Biochemist: How does a nanobody grip a site where acidic side chains and exposed backbone lie beside a few hydrophobic residues? That is the problem on this bacterial ACP S-malonyltransferase.

The target sequence is MPKIMADHNAEGHLDALLNIWTSSAWNEVWRDASCDVESFQRLGIRHDTRDDELWRLCQQEGIILITGNRNAEGDDSLEVTIVNHRDEDSLPVLTIGDPTRLLKDRAYAARVAEQILEYVLDLENLRGVGRLYVP

The starting nanobody is QVQLQESGGGLVQAGGSLRLSCAASGSFDSILLTGWYRQAPGKQRELLASIISFGRTNYADSVKDRFTISRDNAKNTVYLQINSLKPEDTAVYYCNSLFRVTSRGQEKYWGQGTQVTVSS

The predicted pose of the binder on its target:
Amino acid sequence: MPKIMADHNAEGHLDALLNIWTSSAWNEVWRDASCDVESFQRLGIRHDTRDDELWRLCQQEGIILITGNRNAEGDDSLEVTIVNHRDEDSLPVLTIGDPTRLLKDRAYAARVAEQILEYVLDLENLRGVGRLYVP
Amino acid sequence: QVQLQESGGGLVQAGGSLRLSCAASGSFDSILLTGWYRQAPGKQRELLASIISFGRTNYADSVKDRFTISRDNAKNTVYLQINSLKPEDTAVYYCNSLFRVTSRGQEKYWGQGTQVTVSS
Repeated sequence: MPKIMADHNAEGHLDALLNIWTSSAWNEVWRDASCDVESFQRLGIRHDTRDDELWRLCQQEGIILITGNRNAEGDDSLEVTIVNHRDEDSLPVLTIGDPTRLLKDRAYAARVAEQILEYVLDLENLRGVGRLYVP
Repeated sequence: QVQLQESGGGLVQAGGSLRLSCAASGSFDSILLTGWYRQAPGKQRELLASIISFGRTNYADSVKDRFTISRDNAKNTVYLQINSLKPEDTAVYYCNSLFRVTSRGQEKYWGQGTQVTVSS
């Protein structure tokens, strides 16, 4: 039973994707994926939880973490965490390639929505990959 | 440009073995995942085996006792050893790989296929 969650910078993006997935055009595929949606509130953790702690918690709880593409500072603590701690059974992190475009461009948002579902449905073949960009 | 090329197919008698190769060439950073598939006439393409960069393998139940996937990173080549072949294994065999082409993306490519024909 796959679980998904947005990091603190991607909660609005996940909301937009959920609106797409629950629409009549997508609802059948969404039901087939059988995803449970997690959140900081549902997990009872602080919204400012560090990337390394969030990644570890998601691995422990079986949650696929969805993140935005943040490279402005040249520092990617999540990538360091993944490289240093992933193993062959680790769940991938799904990173939105262009988070701003997702909120503005319906065709792009649909491409992201489709790619996330494709990866969720193929999850057992993707364990250990570490990070995948969506699209 | 990235390319995948399968080889090693051919005609073989039932009970025989073949080793299929999937060689990657072109410009890419790494191969994240490779899967071997087959498609018989009139059938849908089915996943047989996959291997990730760490070396973890997965197999379809139908082939798990007879097929072995492996890789040679130095040659950018993934192999499928197919043993105890049956006429039902007759199909075109394809590889598909997910490549890290840039530091912030991935792309999927298919090979052109190699025919395996198993005579009784």

Structural biologist: Every structure and binding effect here is a prediction, and none is a measurement. Numbering runs sequentially along each chain, with no antibody scheme, and edits are always in the binder.

Biochemist: What does L33->I/F54->Y/R56->S do to the starting design?

Structural biologist: L33 grazes target N125 and L126, and F54 rests on target R86, D87, E88 and G128. R56 hydrogen-bonds to the target backbone at E88, E124 and R127. The variant is predicted to impair binding greatly and has no reliable pose. Serine may be too short to replace arginine, but the edits cannot be separated.

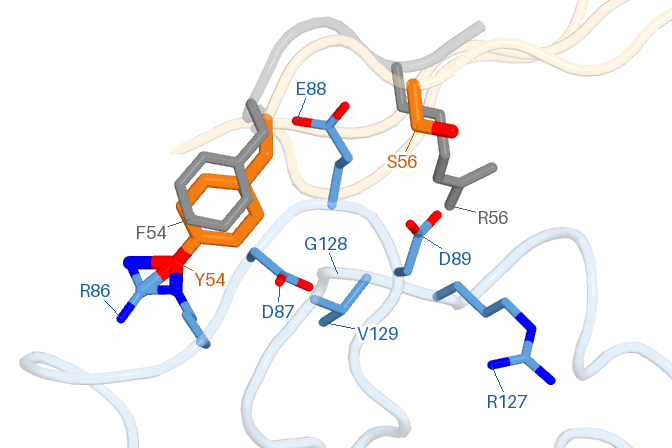
F54->Y and R56->S near target R86 to D89 and R127 to V129, with old side chains gray, new ones orange and target residues blue. Only one of the repeated predictions is pictured each time, with dashes for its possible hydrogen bonds; a bond that most other predictions lack is treated as absent in the text.

Biochemist: And I52->N?

Structural biologist: I52, in CDR2, lies against target E88 and G128. This edit is predicted to improve binding, giving a new running best. N52 hydrogen-bonds to the backbone of target E88 and R127, which probably suits an amide better than a hydrocarbon. Binder L33 and S50 now engage target N125, while R56 loses its backbone bond to target E88 and gains a salt bridge with E124.

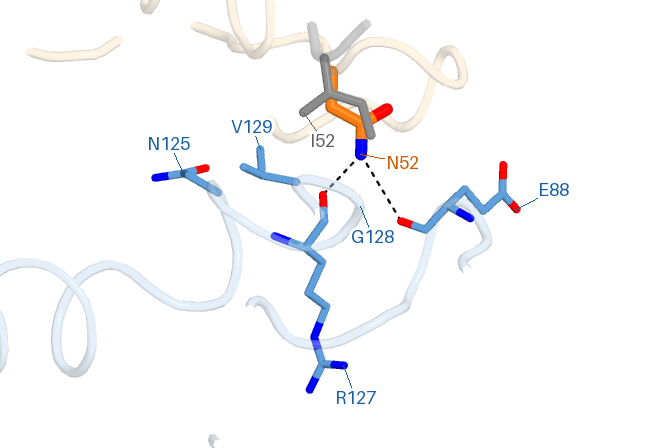
I52->N beside target E88, R127 and G128.

Biochemist: What about N52->K/L98->I/R100->S?

Structural biologist: N52 makes those backbone bonds. In CDR3, L98 brushes target L126 and L132, and R100 bonds to the backbone of target R131. This variant is far less likely to bind, by the model, and lacks a dependable pose to explain why.

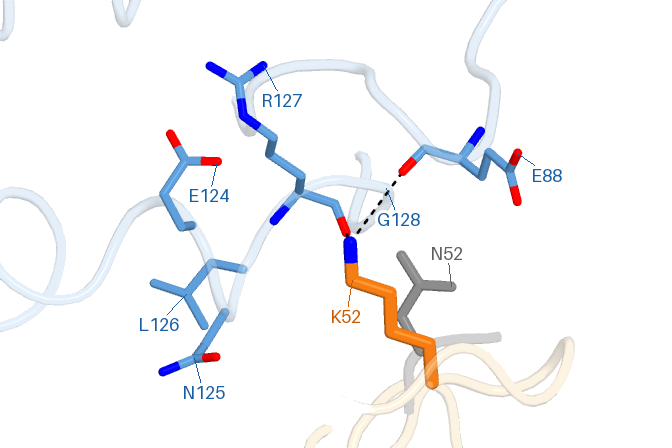
N52->K near target E88 and E124 to G128.

Biochemist: How does R104->K compare?

Structural biologist: R104 leans on target Y133. Predicted binding is about unchanged, so arginine stays. Lysine keeps that contact and adds a hydrogen bond to target N71, suggesting that either long, basic side chain serves.

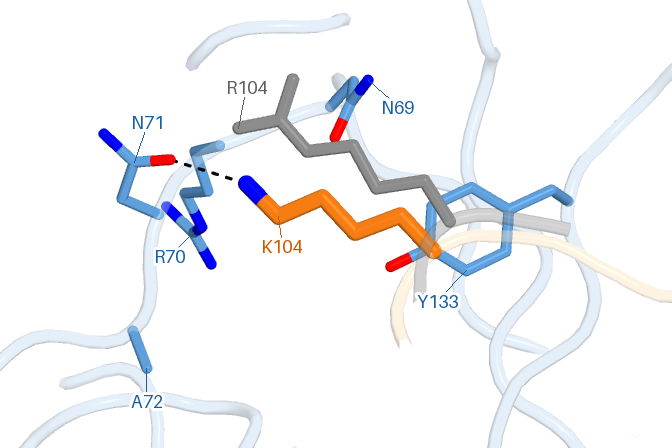
R104->K beside target N71 and Y133.

Biochemist: And F54->N/R100->Q/S103->A?

Structural biologist: F54 covers the target loops at E88 and G128, R100 holds target R131, and S103 skims target Y133. This is expected to be a much weaker binder, with no clear placement. Lost aromatic packing or a lost backbone bond could contribute.

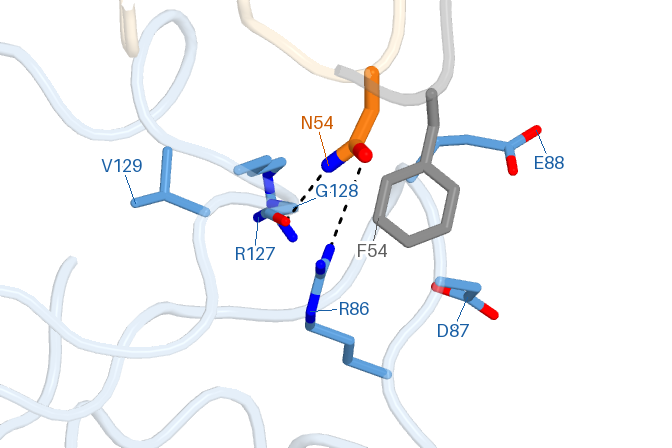
F54->N near target R86, D87, E88 and G128.

Biochemist: What happens with L33->K?

Structural biologist: L33, in CDR1, sits against target N125. The edit is expected to hurt, although lysine keeps that contact and forms a salt bridge with target D122. The contacts do not explain this, though stripping water from the charge may cost more than the pairing returns.

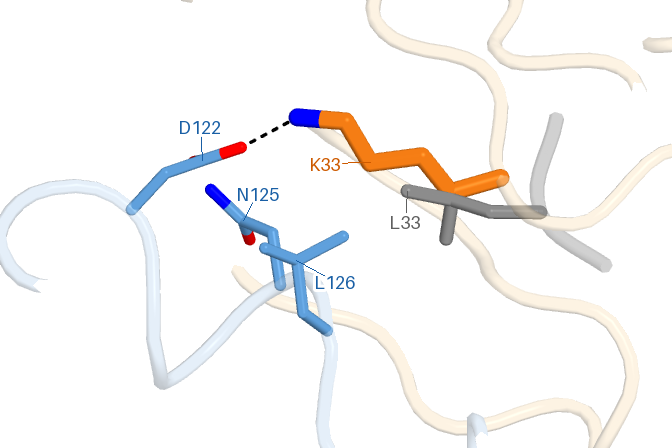
L33->K beside target D122, N125 and L126.

Biochemist: And N52->Q/F54->A?

Structural biologist: Both original residues meet target E88, N52 by hydrogen bonding and F54 by packing. The pair of edits is predicted to diminish binding sharply. No trustworthy pose emerges, but a longer amide may fit poorly, and alanine offers little of the ring's surface.

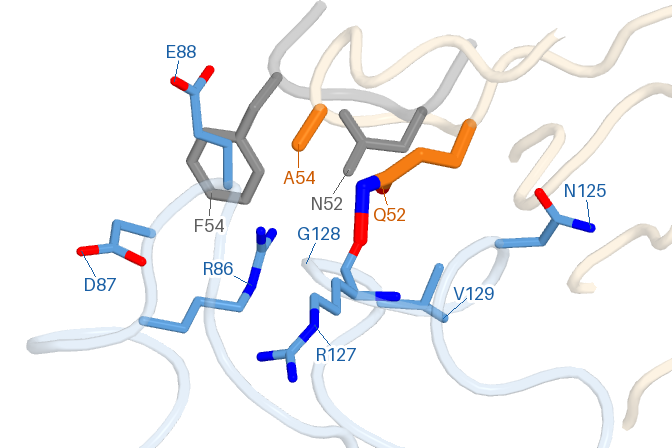
N52->Q and F54->A near target E88, R127 and G128.

Biochemist: What of N52->R/R56->F?

Structural biologist: N52 bonds to target backbone, while R56 forms salt bridges with target D89 and E124. By the model, the variant is much less likely to bind, and its position is uncertain. Crowding at 52 and lost charge at 56 are both plausible causes.

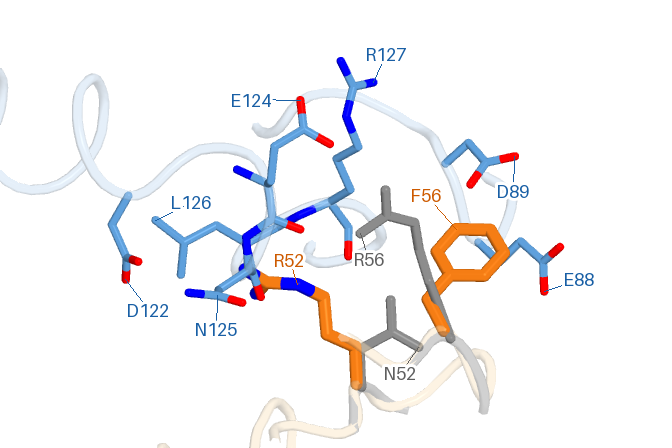
N52->R and R56->F laid onto the earlier design's pose, near target E88, D89 and E124.

Biochemist: How about N58->L/S103->V/Q106->Y?

Structural biologist: N58 hydrogen-bonds to target E124 and N125, and S103 skims target Y133. Q106 lies on target L132 and Y133, bonding to Y119 and the Y133 backbone. Together the edits are expected to hurt badly, leaving no reliable pose. Losing either amide could matter.

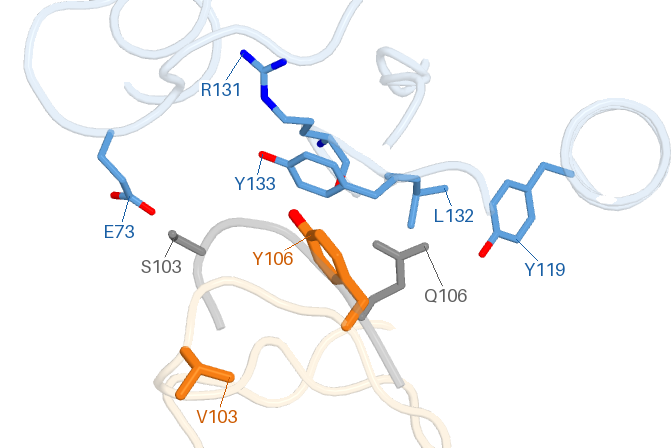
Q106->Y and S103->V laid onto the earlier design's pose, near target Y119, L132 and Y133.

Biochemist: And F54->P/R56->F/Q106->F?

Structural biologist: These replace the ring on target E88, the charge paired with target D89, and the amide bonded to target Y119. A far weaker binder is expected. With no credible pose, the blame cannot be divided.

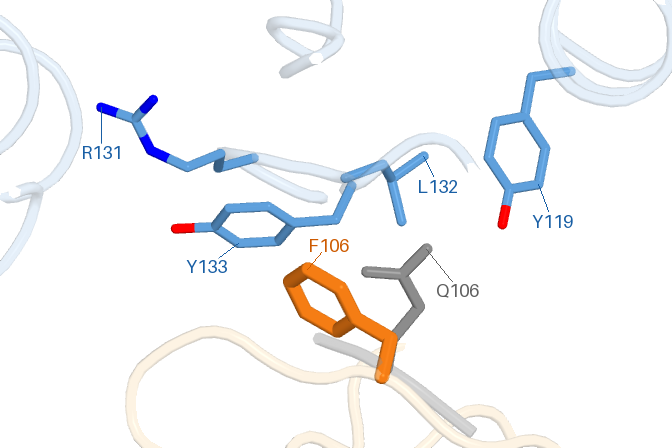
Q106->F laid onto the earlier design's pose, beside target Y119, L132 and Y133.

Biochemist: What does Q106->M do?

Structural biologist: Q106 combines packing with hydrogen bonds to target Y119 and Y133. This edit alone is predicted to impair binding severely, and the binder has no convincing placement. Methionine is similar in size but lacks the amide, so those hydrogen bonds probably matter greatly.

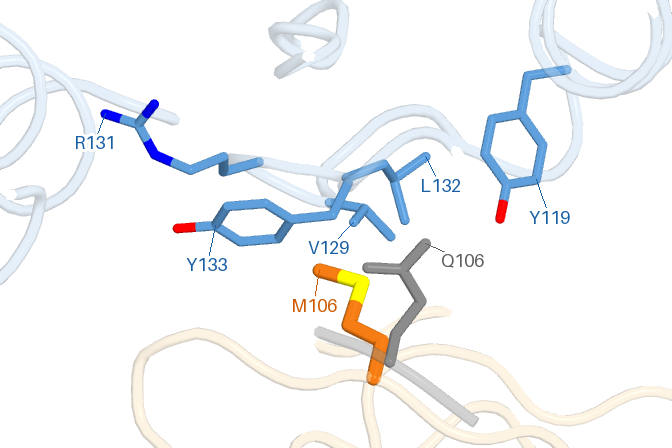
Q106->M laid onto the earlier design's pose, beside target Y119, L132 and Y133.

Biochemist: And N52->T/L98->N/G105->L?

Structural biologist: N52 holds the backbone of target E88 and R127. L98 just reaches target L126 and L132, as G105 does target Y133. The combination is predicted to diminish binding greatly, with no dependable pose. CDR3 might need glycine's flexibility or leucine's hydrophobicity, but no edit is isolated.

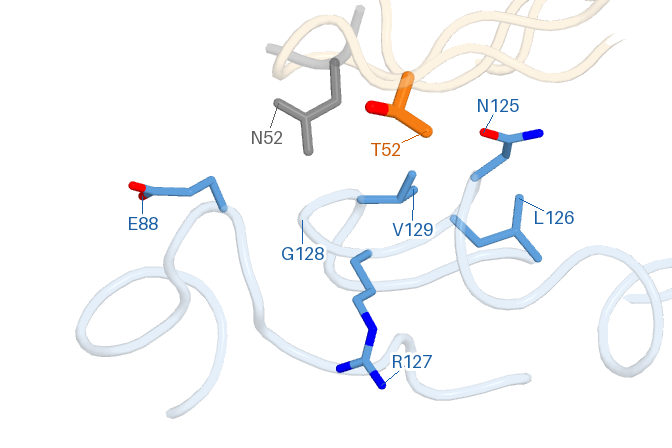
N52->T near target E88, N125 and R127.

Biochemist: What about L33->Y/R56->K?

Structural biologist: L33 touches target N125. R56 pairs with target D89 and E124 but lies near the like charge of target R127. This variant is predicted to boost binding greatly and becomes the running best. Y33 hydrogen-bonds to target D122 and covers N125 and L126. K56 keeps the salt bridge to target D89 without the close approach to R127. Better packing, less repulsion or both may outweigh the bonds to target E124 that positions 56 and 58 lose.

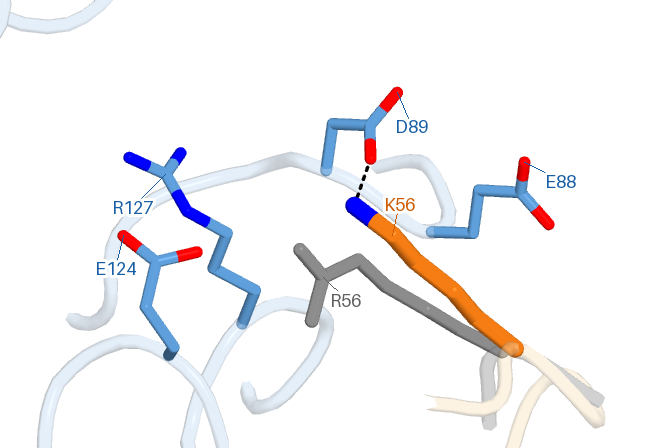
R56->K among target E88, D89, E124 and R127.

Biochemist: And Y33->F/F54->H?

Structural biologist: Y33 bonds to target D122, and F54 spans target R86 to E88 and G128. The variant is expected to be a weaker binder. F33 still packs but cannot make the hydrogen bond. H54 gains a backbone bond to target G128 yet leaves R86 and D87, and binder N52 loses its bond to target E88. The missing hydroxyl or the smaller ring could be responsible.

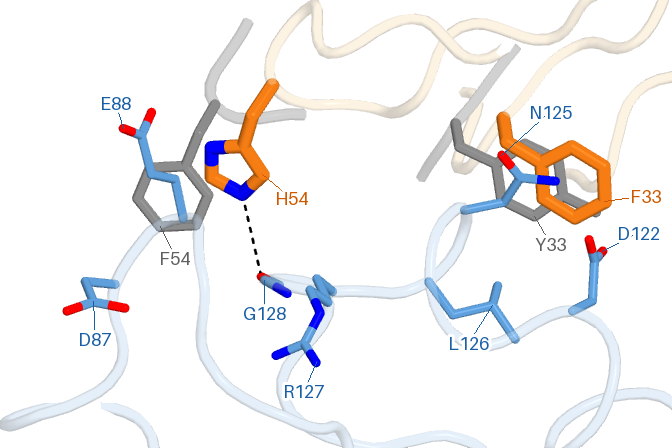
Y33->F and F54->H near target E88, D122, N125 and G128.

Biochemist: How does N52->T/S53->A/N58->I fare?

Structural biologist: N52 has its backbone bonds, while S53 and N58 only brush target G128 and E124, respectively. The edits are expected to help, and are carried forward. T52 rests on target N125, I58 on target E124, and A53 grazes target V129. Y33 also settles against target D122. Added packing may offset the lost hydrogen bonds. Threonine's earlier poor showing therefore probably reflects its accompanying edits or background.

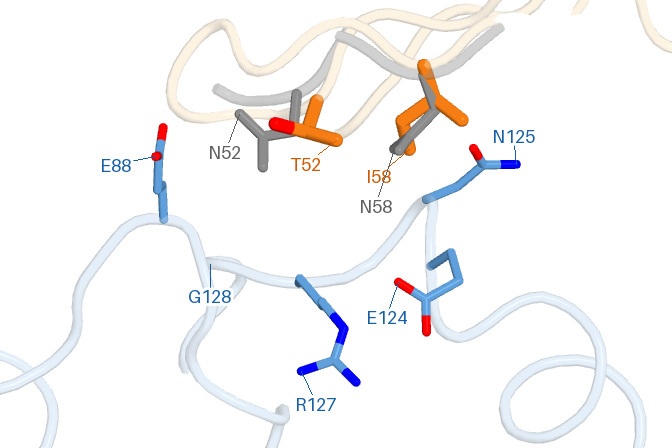
N52->T and N58->I near target E124 and N125.

Biochemist: Which design is best overall?

Structural biologist: That one, carrying L33->Y/I52->T/S53->A/R56->K/N58->I. Its interface is modelled with confidence, and it is expected to be a far stronger binder than the start.

Its sequence is QVQLQESGGGLVQAGGSLRLSCAASGSFDSILYTGWYRQAPGKQRELLASITAFGKTIYADSVKDRFTISRDNAKNTVYLQINSLKPEDTAVYYCNSLFRVTSRGQEKYWGQGTQVTVSS

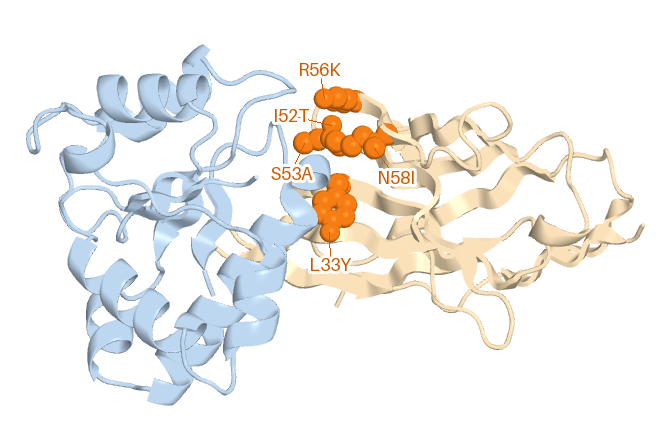
The whole final complex, with the target pale blue, the binder pale orange and side chains that differ from the start as orange spheres.

Biochemist: So what does this target want?

Structural biologist: The predictions favor an amide at binder 106, bonding to target Y119 and Y133. They also favor tyrosine at 33 against target D122, N125 and L126, phenylalanine at 54 over target E88 and G128, and lysine at 56 facing target D89, though those preferences rest on combined edits. Position 52 suits a compact polar side chain, 58 accepts isoleucine, and 104 takes arginine or lysine. The favored designs also keep L32 on target V129 and R100 on the backbone of target R131.

The predictions argue against lysine at 33, methionine at 106, and combinations that put long side chains at 52, remove the ring at 54 or drop the charge at 56. Even on this acidic site, a new salt bridge does not ensure stronger predicted binding.